The starting design is a helical minibinder of 91 residues, set against a fascin domain-containing protein from Pleosporales. All structures and binding effects described here come from computer prediction, and none from an experiment.

Target sequence: MAPPPEGSQFYQLQTKSATAAVSGQWVALKTGSTSYSLAAQQAAATKFFVNKYTPTGTFAVYNADDTRQLALQGPNGILLSLVDATNPSTDTIPKGTLMEWATFTLDNNVLFVKDGSTLVNRTFVAVKGSGSDYSVALYDGASTTTSNITPVTINIVKA

Starting design: MKEIIEEAKEKLEKLDNAIAHELIVILENAKNVDELVDKAFKALKAREEFIKAPFAEKVKDFSDAEKNEEKKIEEAKEILKEAIELLKKEQ

Backbone model:
Amino acid sequence: MAPPPEGSQFYQLQTKSATAAVSGQWVALKTGSTSYSLAAQQAAATKFFVNKYTPTGTFAVYNADDTRQLALQGPNGILLSLVDATNPSTDTIPKGTLMEWATFTLDNNVLFVKDGSTLVNRTFVAVKGSGSDYSVALYDGASTTTSNITPVTINIVKA
Amino acid sequence: MKEIIEEAKEKLEKLDNAIAHELIVILENAKNVDELVDKAFKALKAREEFIKAPFAEKVKDFSDAEKNEEKKIEEAKEILKEAIELLKKEQ
Repeated sequence: MAPPPEGSQFYQLQTKSATAAVSGQWVALKTGSTSYSLAAQQAAATKFFVNKYTPTGTFAVYNADDTRQLALQGPNGILLSLVDATNPSTDTIPKGTLMEWATFTLDNNVLFVKDGSTLVNRTFVAVKGSGSDYSVALYDGASTTTSNITPVTINIVKA
Repeated sequence: MKEIIEEAKEKLEKLDNAIAHELIVILENAKNVDELVDKAFKALKAREEFIKAPFAEKVKDFSDAEKNEEKKIEEAKEILKEAIELLKKEQ
């Protein structure tokens, strides 16, 4: 994997929510995991850098540690997990799953998506796992899910 | 009614792609047949435009390993047309 371009501005991603347990948390990648999770300490937060894709007005978001890409992936469209993807343009996507990358928007220092969807109530959510662990996903805003989800806004913070 | 909508949703689930998911959400939430028609065909049109856009390359892998997106859009249209026809007969 290539190092970040020299002079790159780095960013970290922090949640904001009406629910205290998932507010003020940092998007981080645990060693050995490909799914992003929430960490209490900014020191654990992944540093990202971005490149604009002018034709779409969207951004690719790269993990600064190894220049892998931030992506959205799920078994269906209800919840798309925030994941760390190596070479998403060439990766084999398992049948029955969706993956999306380079579709992020940064308006008003808020991370979101622009991907052609007409669903108007989509929101990022913290997804409760085992214990106090949370992952992050994009929720379609409409479908029933058995997952324990809590809406969050993802703020972009200069590092 | 509910039975017609559920059958359409089951058929759409077998397509296993982003447009089918969006149409399922529309079927679950439309208040009446007119709203269903409006939202469903707007979503189909947006999907057709999206696959033609410069960004479609990054999203082809998004929808799954199926490479015939055009054919899947047409299959989704036929599923919706059948469901809409049946719903209108019940009115």

The binder's second helix lies across target loops, with H21 at G77, I78 and D140, and E22 and V25 around T118 and L119. Just before this helix, D16 meets target G96. On the third helix, F50 rests on target D115 and G116, while P54 and F55 approach the short target helix holding P55 and T56. The following binder loop runs along target L98 to A102. Each round mutates the best design so far, called the parent.

Round 1 makes A18F in the second helix, where the alanine only grazes target L98. Against the parent, the predicted binding advantage goes to the variant. The phenylalanine packs against target L80, L98, M99 and E100, although binder E22 loses some contact with target T118. The ring probably covers a largely hydrophobic patch that a methyl group leaves exposed. A18F is carried forward.

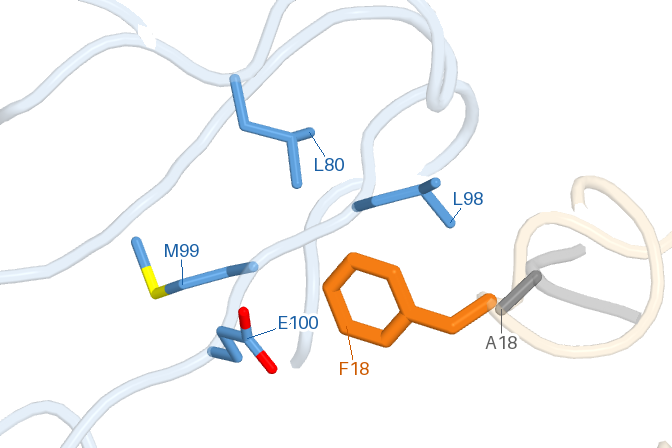
A18F beside target L80, L98, M99 and E100, with the old side chain gray, the new one orange and target residues blue. Dashes in these pictures mark polar contacts in a single prediction; some don't hold up in repeat predictions, and the text doesn't count them.

Round 2 makes E22Y. In the parent, this glutamate hydrogen-bonds to target S117 and T118, including the T118 backbone, and leans on L119. The predicted affinity with E22Y trails the parent's by a wide margin. The variant has no reliable placement on the target. A bulky ring with one hydroxyl probably cannot replace a carboxylate that accepts several hydrogen bonds at once. The parent stays.

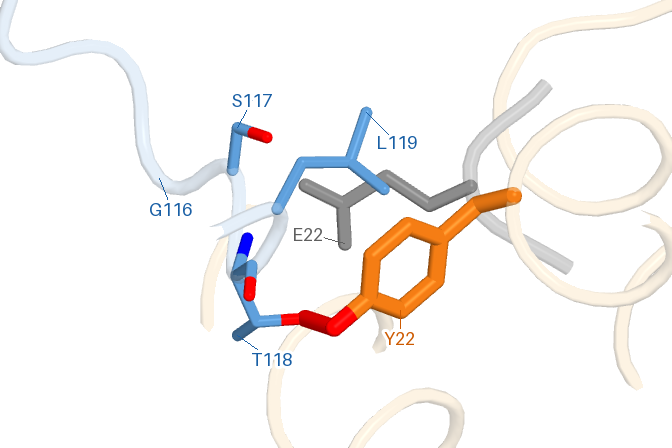
E22Y with target G116, S117, T118 and L119.

Round 3 pairs E22P with F50M, replacing that same glutamate and the ring that rests on target D115 and G116. The call for this pair is that predicted binding is sharply down. No trustworthy complex emerges. Proline cannot make the glutamate's hydrogen bonds and tends to distort helices, while methionine lacks a flat face, so either could be responsible. Both are dropped.

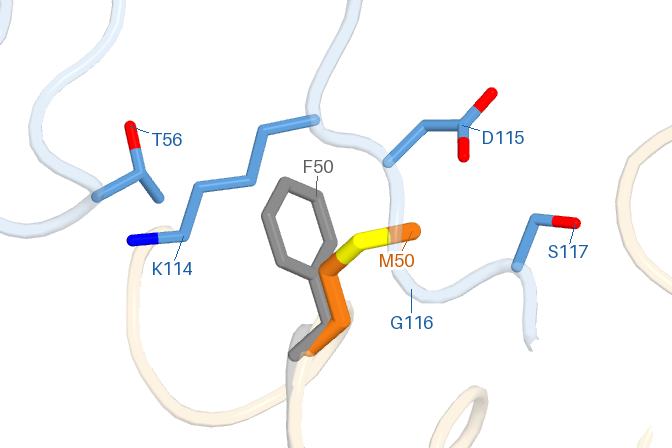
F50M, with the variant laid onto the earlier design's pose, near target T56 and K114 to S117.

Round 4 combines V25K and E57Q. Binder V25 sits against target L119, and E57, in a loop, has no lasting target contact. Compared with the parent, this binder shows a large loss of predicted affinity, and its position on the target becomes uncertain. Putting a long, charged side chain against a leucine is the likelier cause, though the two mutations are not tested apart. Neither is kept.

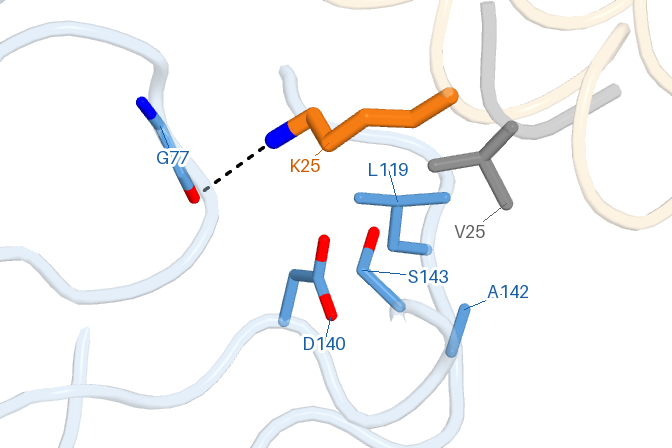
V25K with target G77, L119, D140, A142 and S143.

Round 5 makes F18P, replacing the ring that spans target L80, L98, M99 and E100. The thing to know about F18P is that it weakens the modelled interaction. The proline reaches only L98, and the binder shifts, bringing its F50 against target T103. As with alanine, a small side chain seems to leave most of the patch uncovered. F18 stays.

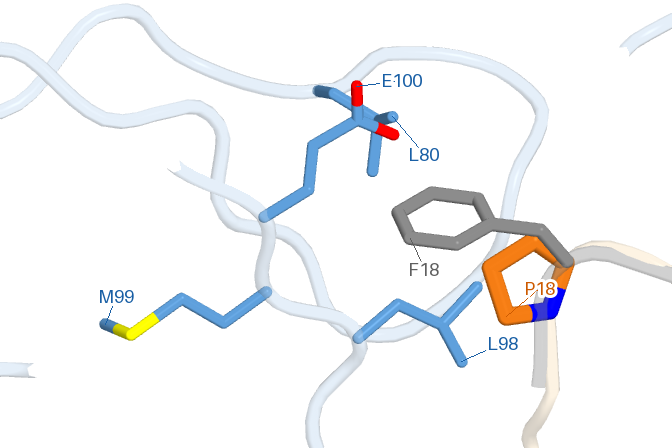
F18P with target L80, L98, M99 and E100.

Round 6 makes F50V alone, at the third-helix contact with target D115 and G116. In predicted binding, the parent has a large advantage over F50V. The variant finds no dependable binding position. Glycine has no side chain, so G116 offers bare backbone that may suit a broad ring better than a short, branched valine. F50 stays.

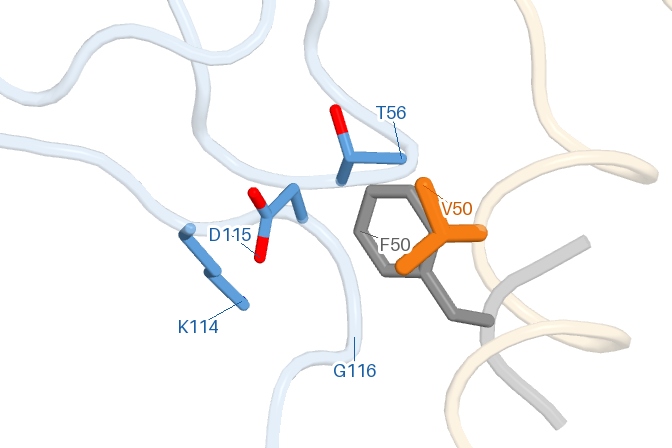
F50V with target T56, K114, D115 and G116.

Round 7 changes two lysines in the loop after the third helix, K58F and K60M. Binder K58 lies against target Y53, while K60 makes no persistent contact. The predicted affinity of the double mutant exceeds the parent's. Neither new side chain touches the target consistently, though binder E22 regains its packing against target T118. The contacts do not explain the gain, and neither mutation can be credited alone. Both are carried forward.

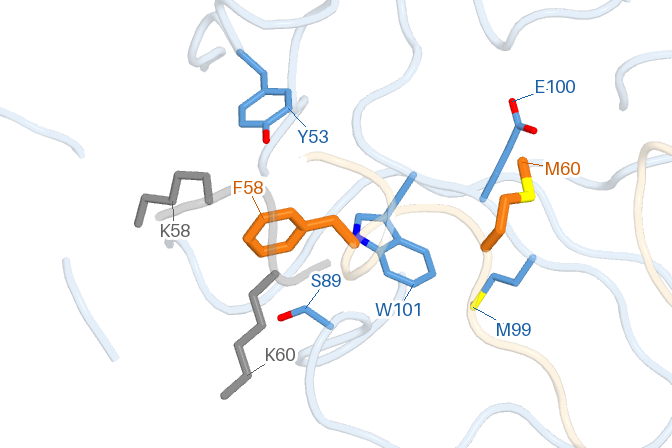
K58F and K60M, with the old binder laid onto the new pose, near target Y53, S89 and M99 to W101.

Round 8 combines F18N and A46H. Binder F18 covers the patch around target L98, and A46, in the third helix, just brushes target G116 and T118. Here the call is that predicted binding falls steeply. The histidine packs against T118, but the asparagine barely reaches L98 and E100. Losing the ring's hydrophobic coverage would fit the other results at position 18, although the histidine may share the blame. The parent is unchanged.

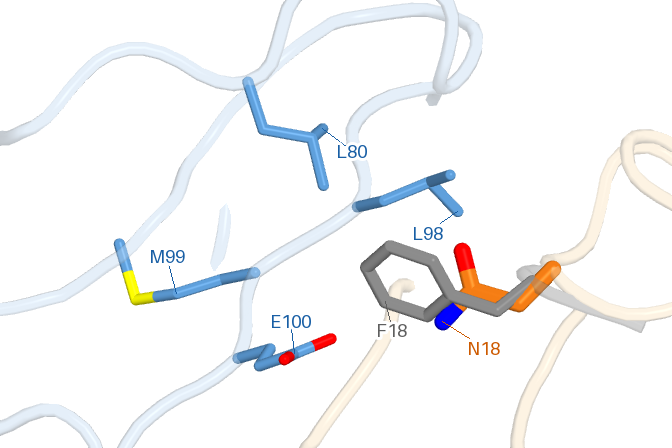
F18N with target L80, L98, M99 and E100.

Round 9 makes A43G and F55Y, both in the third helix. Binder A43 skims target T118. Binder F55 packs against target Y53 and T56 and has a backbone hydrogen bond to Y53. Relative to the parent, the variant loses a great deal of predicted affinity, and no convincing docked arrangement remains. Glycine may loosen the helix, or the added hydroxyl may fit poorly; this round cannot tell which. Neither is kept.

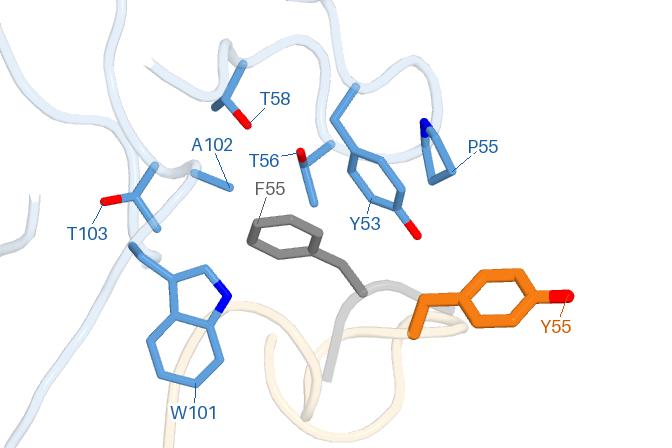
F55Y with target Y53, P55, T56, T58 and W101 to T103.

Round 10 pairs D16T with V33I. By now binder D16 makes only glancing contact with target G96 and L98, and V33 has no steady partner on the target. Together, the mutations strengthen the modelled interaction. The threonine settles against target G96, T97 and L98, and binder F58 now meets target Y53, while I33 stays off the interface. A compact, uncharged side chain plausibly suits this loop, but V33I could contribute indirectly. Both enter the parent.

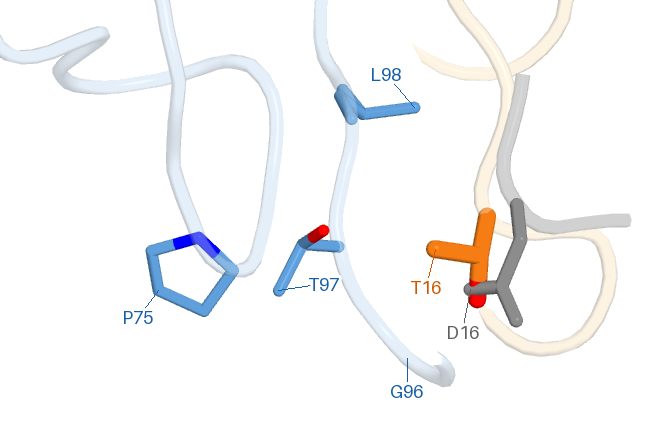
D16T with target P75, G96, T97 and L98.

Round 11 makes A46P at the alanine that lightly touches target G116 and T118. Between A46P and the parent, predicted binding favors the parent. The proline packs against G116. Binder R47 also reaches G116 and forms a salt bridge with target D115, but comes close to the like-charged target R122, and binder F58 leaves target Y53. These costs, perhaps with strain from a proline inside a helix, may outweigh the new contacts. A46 stays.

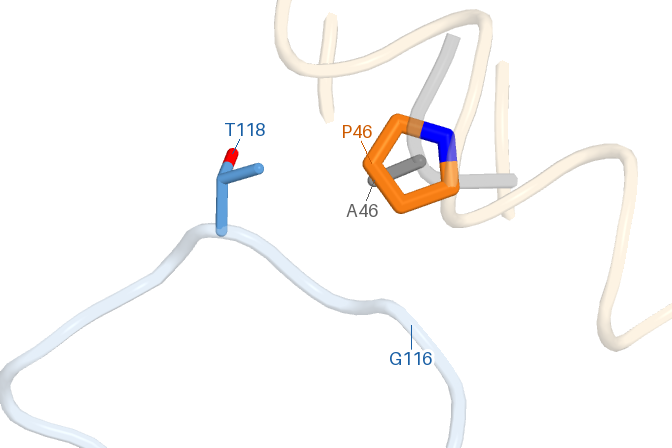
A46P with target G116 and T118.

Round 12 makes E66Q in the fourth helix, where the glutamate has no sustained target contact. The predicted affinity with E66Q about equals the parent's. The glutamine also stays clear of the target, so removing this charge probably matters little. The parent is retained.

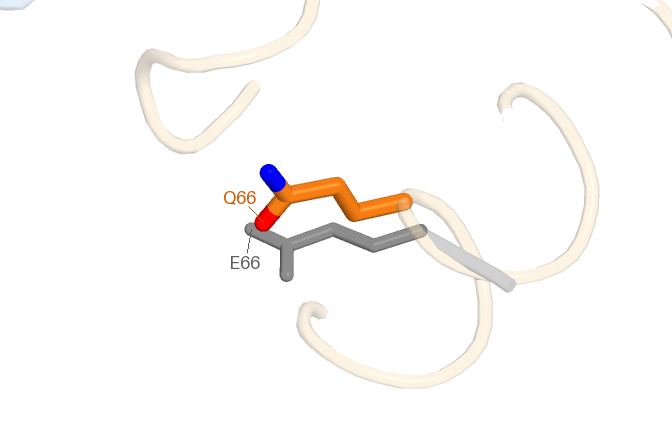
E66Q, with no target residue close enough to be drawn.

Round 13 makes H21K. The histidine hydrogen-bonds to target D140 and the backbone of G77, and packs against both and I78. The call for H21K is that predicted binding is far down, with no well-defined complex. Lysine might seem a good partner for an aspartate, but its flexible chain probably cannot reproduce the way a rigid imidazole bridges two partners while packing between them. H21 stays.

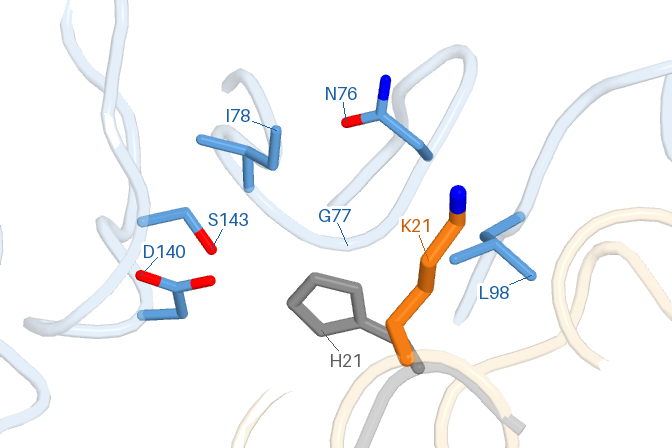
H21K, with the variant laid onto the earlier design's pose, near target N76, G77, I78, L98, D140 and S143.

Round 14 combines T16S and F58K. Binder T16 lies along target G96, T97 and L98, and F58 touches target Y53. In comparison to the parent, this binder shows essentially no change in predicted affinity. The serine only grazes G96 and L98, but the binder shifts, and its K58 and V59 form backbone hydrogen bonds with target W101. The new bonds may offset the lost packing, or both positions may tolerate these changes. The parent is kept.

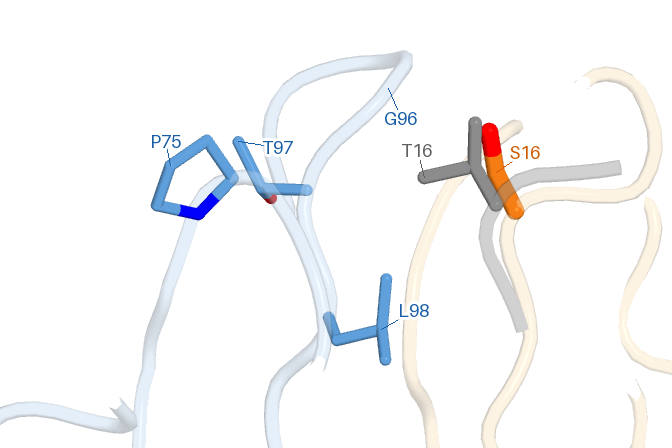
T16S with target P75, G96, T97 and L98.

Round 15 makes T16I, again at the threonine lying along target G96 to L98. This mutation greatly weakens the modelled interaction, and the binder cannot be placed with confidence. Aspartate, threonine and serine are all accommodated here, which suggests that isoleucine is too bulky or too nonpolar for the spot. T16 stays.

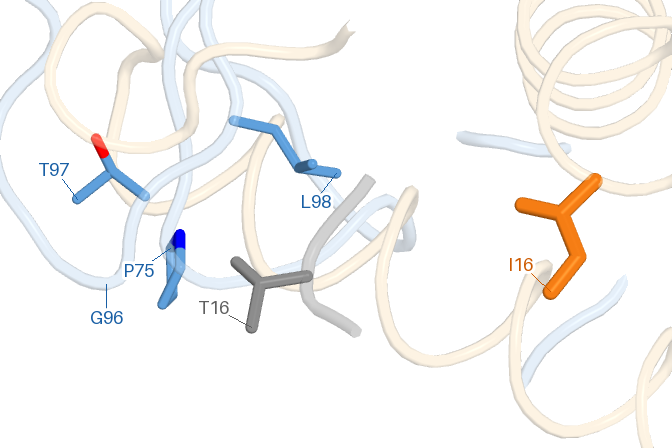
T16I, with the variant laid onto the earlier design's pose, near target P75, G96, T97 and L98.

Round 16 makes P54K at the end of the third helix, where the proline has only faint contact with target P55. Set against the parent, P54K has the advantage in predicted binding. The new residue forms a backbone hydrogen bond to target Y53, and binder A56 and E57 move against target P55, while binder F58 loses contact with Y53. Removing proline frees a backbone NH and relaxes the local geometry, which may matter more than the added charge. P54K is carried forward.

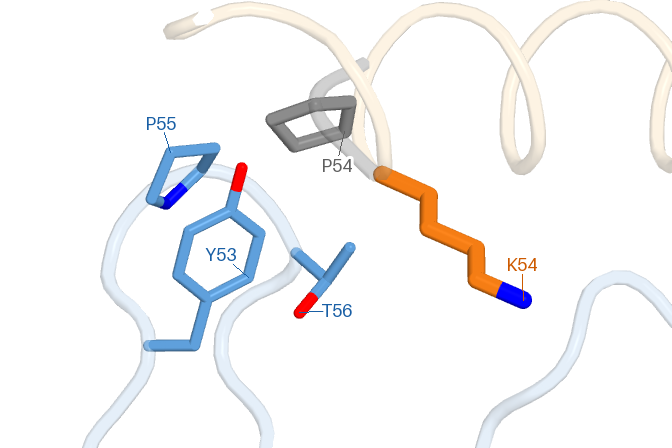
P54K with target Y53, P55 and T56.

Round 17 makes E22D. The glutamate now packs along target S117 to L119 and hydrogen-bonds to S117, T118 and the backbones of T118 and L119. The predicted affinity with E22D falls far short of the parent's, and no credible binding arrangement is found. Aspartate keeps the charge but is one methylene shorter, so reach appears to matter as well as chemistry. E22 stays.

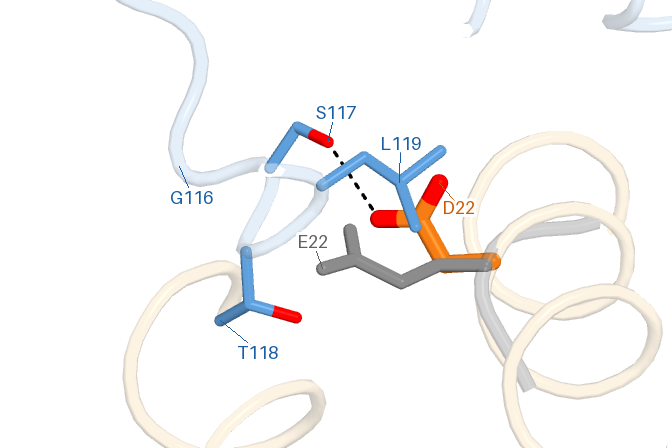
E22D with target G116, S117, T118 and L119.

The best design overall comes from round 16 and carries D16T, A18F, V33I, P54K, K58F and K60M. It is predicted to bind far better than the starting design, with a confidently modelled interface.

Final design: MKEIIEEAKEKLEKLTNFIAHELIVILENAKNIDELVDKAFKALKAREEFIKAKFAEFVMDFSDAEKNEEKKIEEAKEILKEAIELLKKEQ

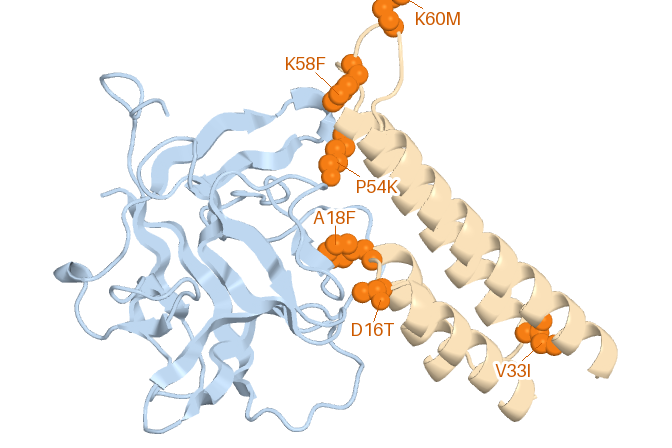
The final complex, with the target pale blue, the binder pale orange and side chains that differ from the start as orange spheres.

For this target, the predictions favor an interface built on the binder's second helix. Position 18 wants a large hydrophobic side chain, such as phenylalanine, over target L80 and L98 to E100. Position 21 wants histidine between target G77 and D140, and position 22 wants the full length of glutamate to reach target S117 to L119. Valine at 25 against target L119 and a small polar residue at 16 beside target G96 to L98 also appear suitable, though part or all of that evidence comes from paired mutations.

On the third helix, the predictions favor phenylalanine at 50 over target D115 and G116, and lysine over proline at 54, where the backbone can bond to target Y53. They disfavor proline at 18 or 46, isoleucine at 16, valine at 50, and even seemingly reasonable substitutes for H21 and E22, where keeping or complementing a charge is not enough.